Biochemist: How does a small protein hold on to a surface that mixes greasy side chains, charges of both signs and backbone groups in need of hydrogen bonds? That is the problem posed by this site on a helix-turn-helix protein from Alphaproteobacteria.

The target is: MQKSVLRAARAMLDWSQGELAERSGVSVPTIKRLEPGHGEVSARPETLRKLKLTLEAHGIVFLEKPRVGLELQVATAIASVVQGRRCVLIHTSPYEPAIAILPTDARRQAKAARRDGNEQWASSLEQAAREAEKLPLKVDS

The starting design, a 70-residue minibinder, is: SLSFEVRRIRLGSRIYPGVIVRSPRSPRKFVVLYDPEAGSYIVIFFINGKRRVYAAETFEEAIEIVRENL

This is the structural model for those sequences.
């Protein structure tokens, strides 16, 4: 694991070093020693495993081909009311507008995402669907 | 050819010097930022609902990555 990739992964999740420590079980002093500078992280295999597993559990995918890097799922799902209907708004790209789907469709997409191993996205869709079903449809009569 | 727009780039809670890189041949926007802790560059772009990040040792390598991903 490259130090720059570790720092980028934490920044992509908007975590402090303290948050990474808390979630990974790696001490804050250890993270502060490992992150600065250039090159590969110099740590015991168990420490590297804890960091990697924690970041992967939160949507980081480490890449080796064709270049060393990472990906982060950036899609969002939020509950809304659109044209008088309870909806889940999905934003998957900064180049495209958000898409409104029905809460039942969001749950269907969550099942597909979970089947593909994207538990974080699946949970986001399910939560947004639940929240949408609770929204008031109209505040003016 | 590529166009460059100098920007301050927010990545998490930090702000980095960088450029927005575009090409008339692609709608894709690339962020190339300088990471002073690494002494190197980070290339960031959006693809298929995900944010993709690569490290580069030089600005020239960062631009090569941009061209490979137009």
């Amino acid at each position: 694991m490259q130090k720059s990739v570790l720092r980028a992964a934490r920044a992509m999740l908007d975590w402090s070093q303290g948050e990474l420590a808390e979630r990974s079980g790696v001490s804050v002093p250890t993270i502060k020693r490992l992150e600065p500078g250039h090159g590969e992280v110099s740590a015991r295999p168990e420490t590297l495993r804890k960091l990697k597993l924690t970041l992967e559990a939160h949507g980081i995918v480490f890449l080796e081909k064709p270049r060393v890097g990472l990906e982060l799922q950036v899609a969002t799902a939020i509950a809304s009311v659109v044209q008088g209907r309870r909806c889940v708004l999905i934003h998957t790209s900064p180049y495209e507008p958000a898409i409104a789907i029905l809460p039942t469709d969001a749950r269907r997409q969550a099942k597909a995402a979970r089947r593909d191993g994207n538990e974080q996205w699946a949970s986001s869709l399910e939560q947004a669907a639940r929240e949408a079903e609770k929204l008031p449809l109209k505040v003016d009569s | 050819s590529l166009s460059f727009e100098v920007r301050r780039i927010r990545l998490g809670s930090r702000i980095y010097p960088g450029v927005i890189v575009r090409s008339p041949r692609s709608p894709r926007k690339f962020v190339v930022l300088y990471d002073p802790e690494a002494g190197s560059y980070i290339v960031i772009f959006f693809i298929n609902g995900k944010r993709r990040v690569y490290a580069a040792e030089t600005f020239e390598e960062a631009i090569e990555i941009v061209r490979e991903n137009l």

Structural biologist: The binder lays its fifth strand along a target strand, backbone to backbone, with nonpolar contacts and salt bridges around it. All structures here, and all verdicts on whether binding rises, falls or holds, are computed rather than measured.

Biochemist: The first round puts histidine in place of the binder's Arg52, a fifth-strand residue that rests on the target's Leu63 and forms a salt bridge with its Glu71. What happens?

Structural biologist: It scores far below the starting design. No reliable bound arrangement emerges, so there are no new contacts to read. Histidine is shorter and mostly neutral, and probably cannot replace arginine's reach and charge.

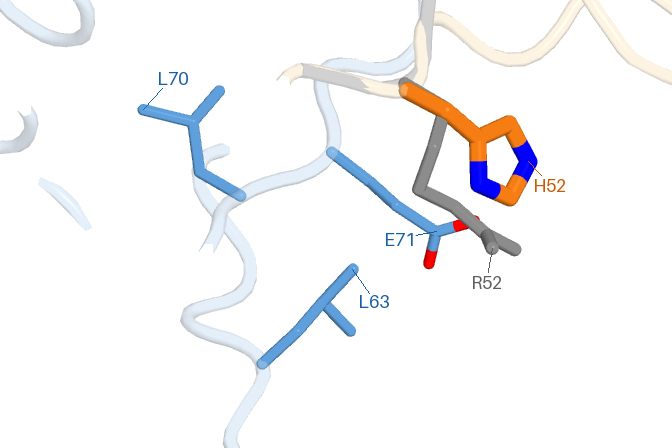
Histidine (orange) in place of Arg52 (gray), laid onto the earlier design's pose, with target Leu63, Leu70 and Glu71 (blue). Throughout, dashed lines are the polar contacts of just the one model drawn; the discussion ignores those that don't recur across predictions.

Biochemist: And tyrosine in place of Leu11, on the binder's first strand, where leucine touches the target's Ala11?

Structural biologist: By the model, that is less likely to bind. Tyrosine contacts target Ala8 and Ala11 and hydrogen-bonds to the Ala8 backbone. Those added contacts don't explain the drop, though burying a hydroxyl may cost more than the bond repays.

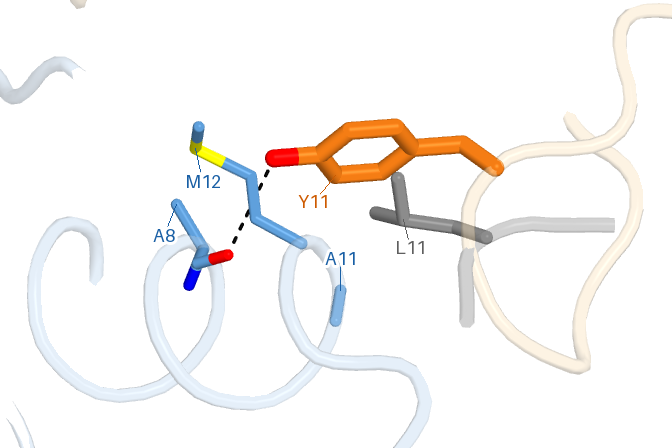
Tyrosine in place of Leu11, with target Ala8, Ala11 and Met12.

Biochemist: The binder's Lys50, on the fifth strand, lies against target Glu71 and Gln73. What about threonine in its place?

Structural biologist: It scores about level with the running best, still the starting design. Threonine touches target Leu72 and Gln73, while binder Arg51 loses contact with target Val74. Threonine generally suits strands, and the gains and losses may cancel.

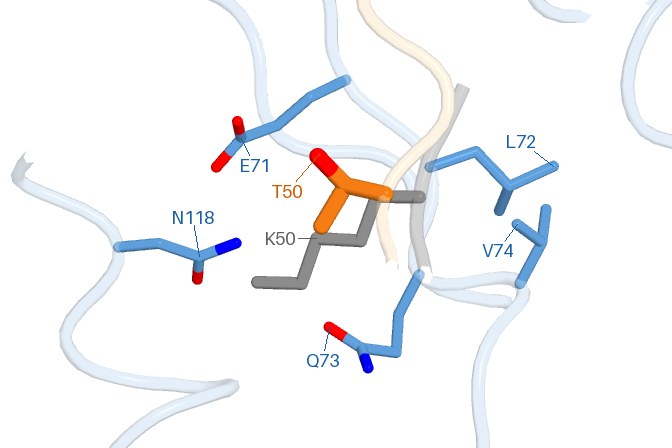
Threonine in place of Lys50, the old binder laid onto the new pose, with target Glu71, Leu72 and Gln73.

Biochemist: Suppose phenylalanine goes in place of Arg52, the binder's partner for target Leu63 and Glu71.

Structural biologist: The model finds that far less likely to bind, and cannot place the binder with confidence. A ring might suit the leucine but offers the glutamate no charge. Together with histidine, it suggests that the salt bridge matters.

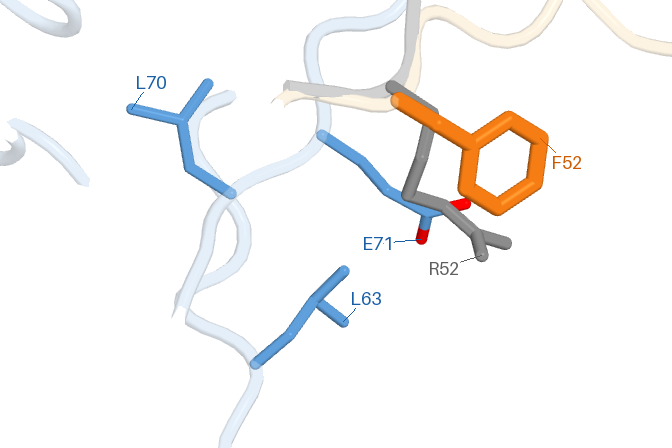
Phenylalanine in place of Arg52, laid onto the earlier design's pose, with target Leu63, Leu70 and Glu71.

Biochemist: On the binder's helix, Glu68 forms a salt bridge with the target's Arg67. How does arginine in place of Glu68 fare?

Structural biologist: Far below the running best, with no trustworthy complex predicted. In the starting design, binder Glu61, Glu64 and Glu68 all pair with that target arginine. Reversing this charge presumably turns an attraction into a repulsion.

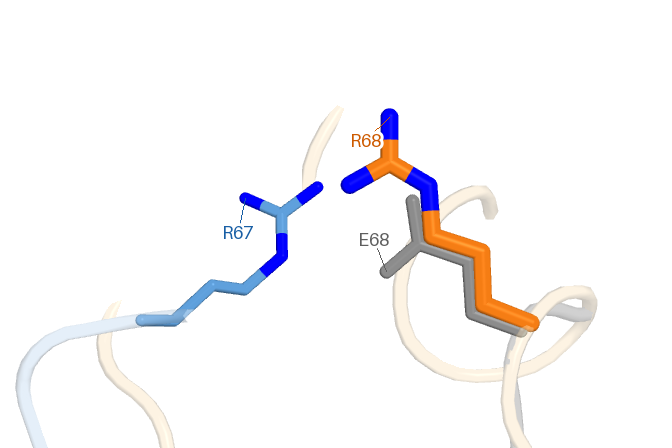
Arginine in place of Glu68, laid onto the earlier design's pose, with target Arg67.

Biochemist: What of arginine in place of the binder's Lys50, beside target Glu71 and Gln73?

Structural biologist: Predicted binding is essentially unchanged, so lysine stays. Arginine keeps those neighbors and forms salt bridges with target Glu71 and Asp116. However, target Val74 loses its packing with binder Phe46 and Arg51 and its backbone hydrogen bond with binder Gly49, which may offset the gain.

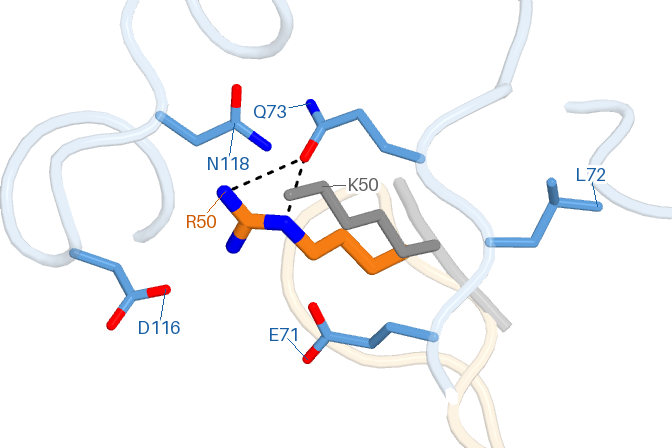
Arginine in place of Lys50, the old binder laid onto the new pose, with target Glu71, Gln73 and Asp116.

Biochemist: Further along the binder's fifth strand, Ala55 only grazes target Ser4 and Val68. What does phenylalanine in its place do?

Structural biologist: It scores far above the starting design and becomes the running best. The ring reaches Ser4, Val5 and Ala8 on a target helix, along with the target's Val68, Gly69 and Leu70. It probably fills a largely nonpolar hollow that alanine leaves open. Elsewhere, binder Glu37 gains a hydrogen bond to the backbone of target Gly37 and binder Tyr54 meets target Gly69, while binder Val53 stops packing against target Leu70.

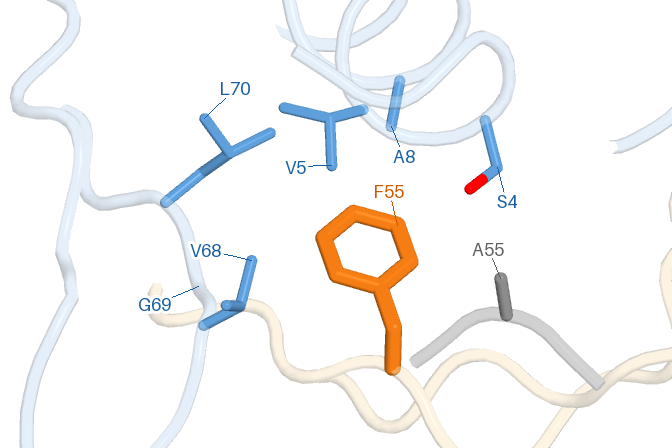
Phenylalanine in place of Ala55, with target Ser4, Val5, Ala8, Val68, Gly69 and Leu70.

Biochemist: With Phe55 carried forward, the next mutation is tyrosine in place of Glu57, a binder loop residue that now has no consistent target contact.

Structural biologist: The two versions score about alike, and glutamate stays. Tyrosine finds no lasting partner either, so this side chain seems to contribute little here.

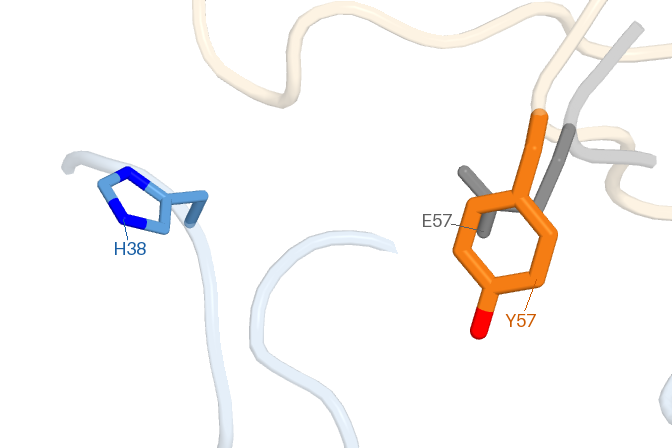
Tyrosine in place of Glu57, with target His38.

Biochemist: And tyrosine in place of Lys50? In the running best, that lysine touches target Glu71, Leu72, Gln73 and Asn118, with a salt bridge to the glutamate.

Structural biologist: About as likely to bind, by the model, and it isn't kept. Tyrosine has the same neighbors but trades the salt bridge for a hydrogen bond to target Asn118, and binder Gly49 loses a backbone hydrogen bond to target Gln73. The position appears tolerant of quite different side chains.

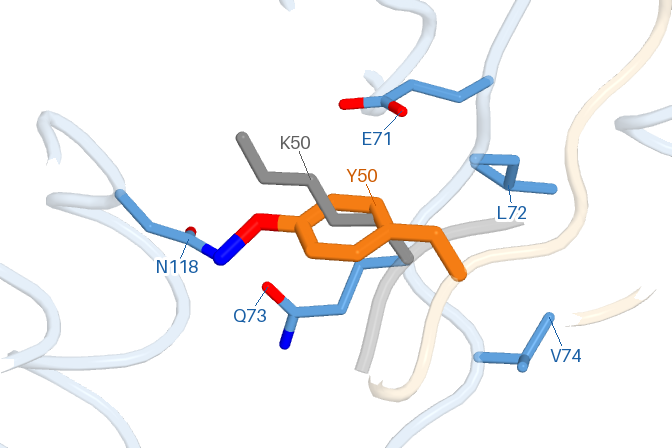
Tyrosine in place of Lys50, with target Glu71, Leu72, Gln73 and Asn118.

Biochemist: Val31, on the binder's third strand, makes no persistent contact with the target. What comes of tyrosine in its place?

Structural biologist: That scores above the running best and is carried forward. Tyrosine lies against the target's Tyr95 and hydrogen-bonds to its Glu96. Binder Ile9 and the backbone of binder Arg10 also engage Tyr95, while binder Lys29 leaves that ring for a salt bridge with Glu96. The longer side chain plausibly helps secure this whole target loop.

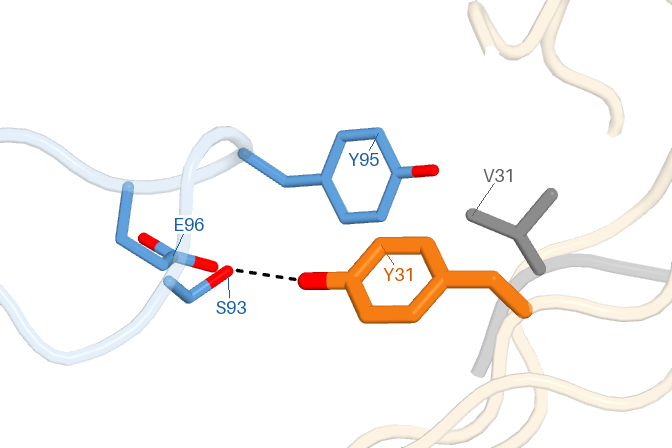
Tyrosine in place of Val31, with target Ser93, Tyr95 and Glu96.

Biochemist: Next is glutamine in place of Arg51, on the binder's fifth strand. The arginine rests on target Met12 and Val74, and its backbone pairs with that of target Leu72.

Structural biologist: By the model, this is more likely to bind, making it the new running best. Glutamine makes the same contacts, so they don't account for the gain. Perhaps a neutral side chain is easier to shield from water beside nonpolar residues.

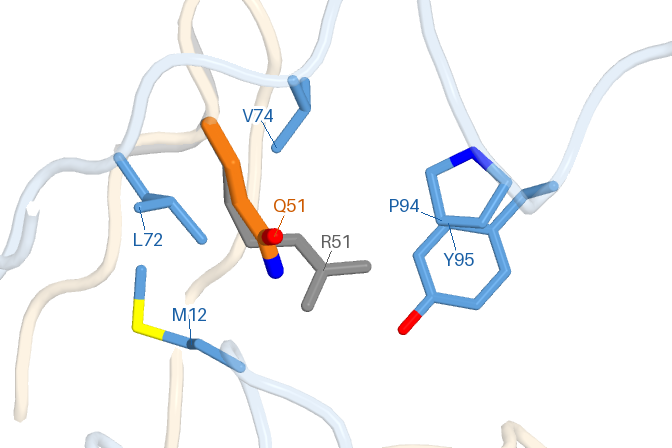
Glutamine in place of Arg51, with target Met12, Leu72 and Val74.

Biochemist: What about tryptophan in place of Glu64, another of the binder's helix residues that form salt bridges with target Arg67?

Structural biologist: It scores roughly even with the running best, which keeps glutamate. Tryptophan only brushes the arginine. This bridge looks dispensable, possibly because binder Glu61 and Glu68 remain to balance the charge.

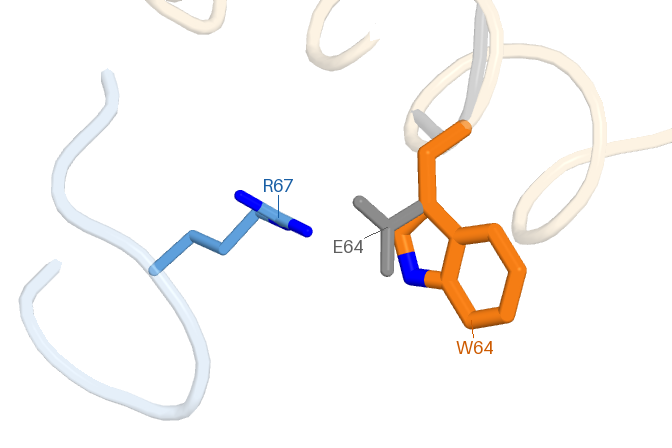
Tryptophan in place of Glu64, with target Arg67.

Biochemist: In a binder loop, Lys29 lies against target Glu96 and pairs with its charge. How does arginine in its place compare?

Structural biologist: The model sees no real difference, and lysine is retained. Arginine reproduces both the packing and the salt bridge, so either positive side chain seems to serve.

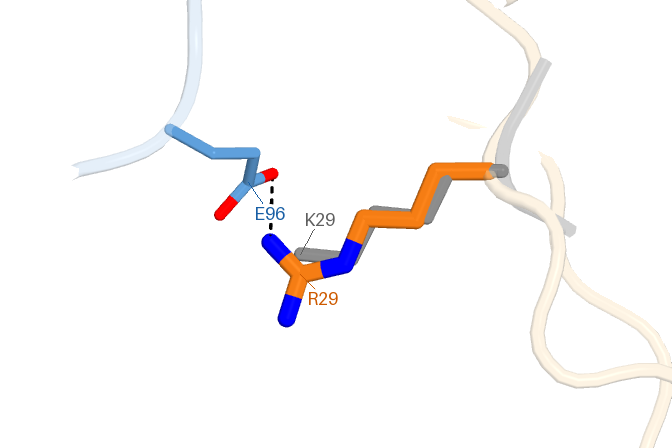
Arginine in place of Lys29, with target Glu96.

Biochemist: And isoleucine in place of Val53? That fifth-strand valine touches target Met12 and shares a backbone hydrogen bond with target Leu70.

Structural biologist: It scores much the same, so valine stays. Both interactions persist. These branched side chains each suit a strand, and the extra carbon apparently finds nothing new to cover.

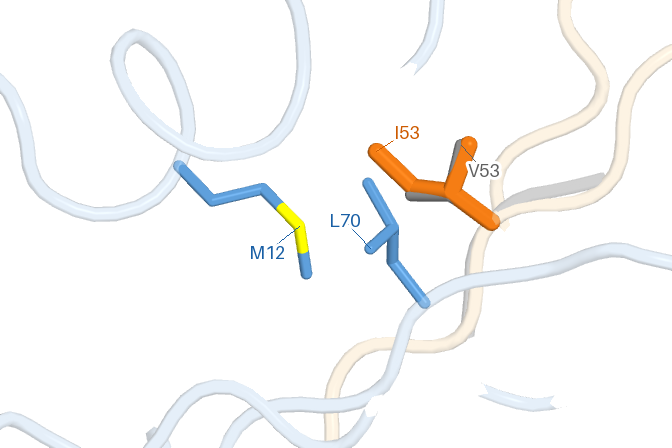
Isoleucine in place of Val53, with target Met12 and Leu70.

Biochemist: This round puts threonine in place of the binder's Phe55, whose ring contacts target Ser4, Val5, Ala8, Val68, Gly69 and Leu70.

Structural biologist: The variant scores below the running best. Of those contacts, threonine retains only Ser4. Binder Glu37 also loses hold of target Arg7, and binder Tyr54 of target Leu63, though binder Glu57 gains a hydrogen bond to target His38. Like alanine, threonine is probably too small for the hollow.

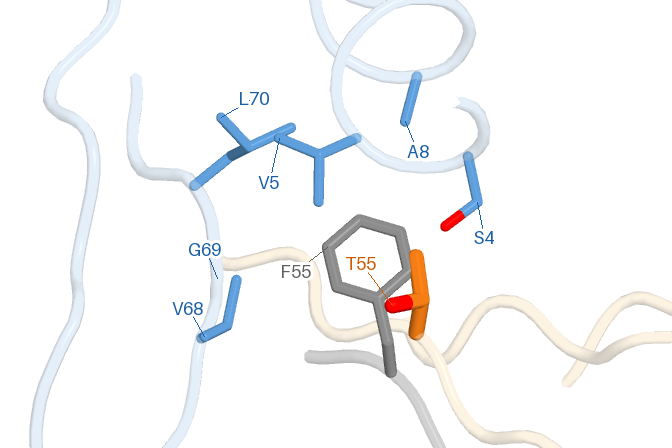
Threonine in place of Phe55, with target Ser4, Val5, Ala8, Val68, Gly69 and Leu70.

Biochemist: What happens with phenylalanine in place of the binder's Leu11, which sits against target Ala11?

Structural biologist: It is neither more nor less likely to bind, by the model, and leucine stays. The ring spreads over target Ala8, Ala11 and Met12 without evident benefit. Since a ring is tolerated, tyrosine's earlier penalty may come from its hydroxyl.

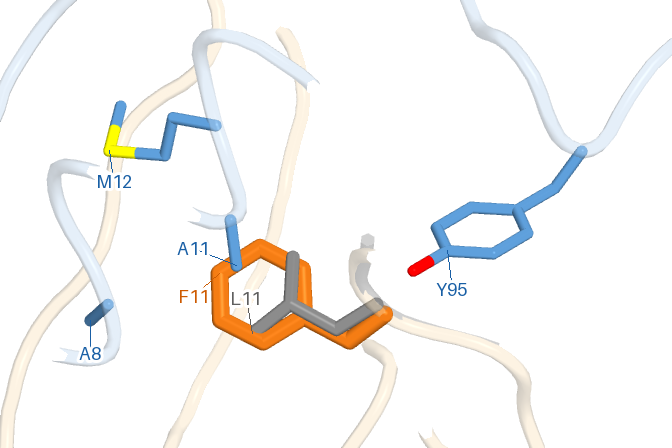
Phenylalanine in place of Leu11, with target Ala8, Ala11, Met12 and Tyr95.

Biochemist: Which design comes out best overall?

Structural biologist: The one with phenylalanine in place of Ala55, tyrosine in place of Val31 and glutamine in place of Arg51. It scores far above the start, and its interface is predicted with confidence.

Its sequence is: SLSFEVRRIRLGSRIYPGVIVRSPRSPRKFYVLYDPEAGSYIVIFFINGKQRVYFAETFEEAIEIVRENL

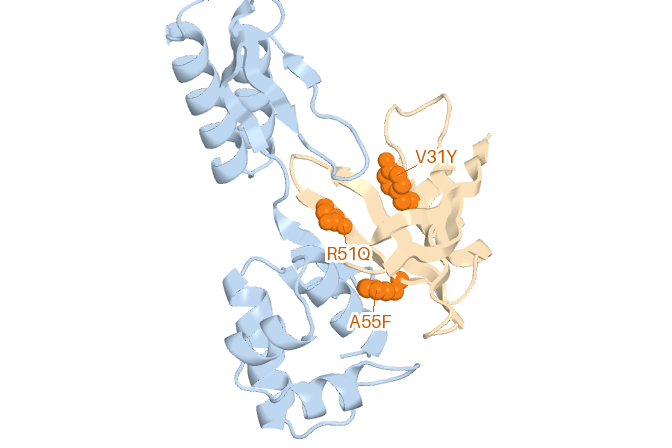
The whole final complex, with the target pale blue, the binder pale orange and the side chains that differ from the start as orange spheres.

Biochemist: So what does this target want from a binder?

Structural biologist: The predictions favor backbone pairing with target Leu70, Leu72 and Val74, supported by side chains matched to their surroundings. On the binder, that means a large nonpolar ring at 55, tyrosine at 31 for target Tyr95 and Glu96, and glutamine over arginine at 51. They also favor keeping arginine at 52 for target Glu71, and glutamate at 68 for target Arg67.

They disfavor histidine or phenylalanine at binder position 52, a reversed charge at 68, a small residue at 55 and tyrosine at 11. Binder positions 29, 50, 53, 57 and 64 tolerate the mutations tried without improving, and positions 11 and 50 show that new contacts alone need not raise predicted binding.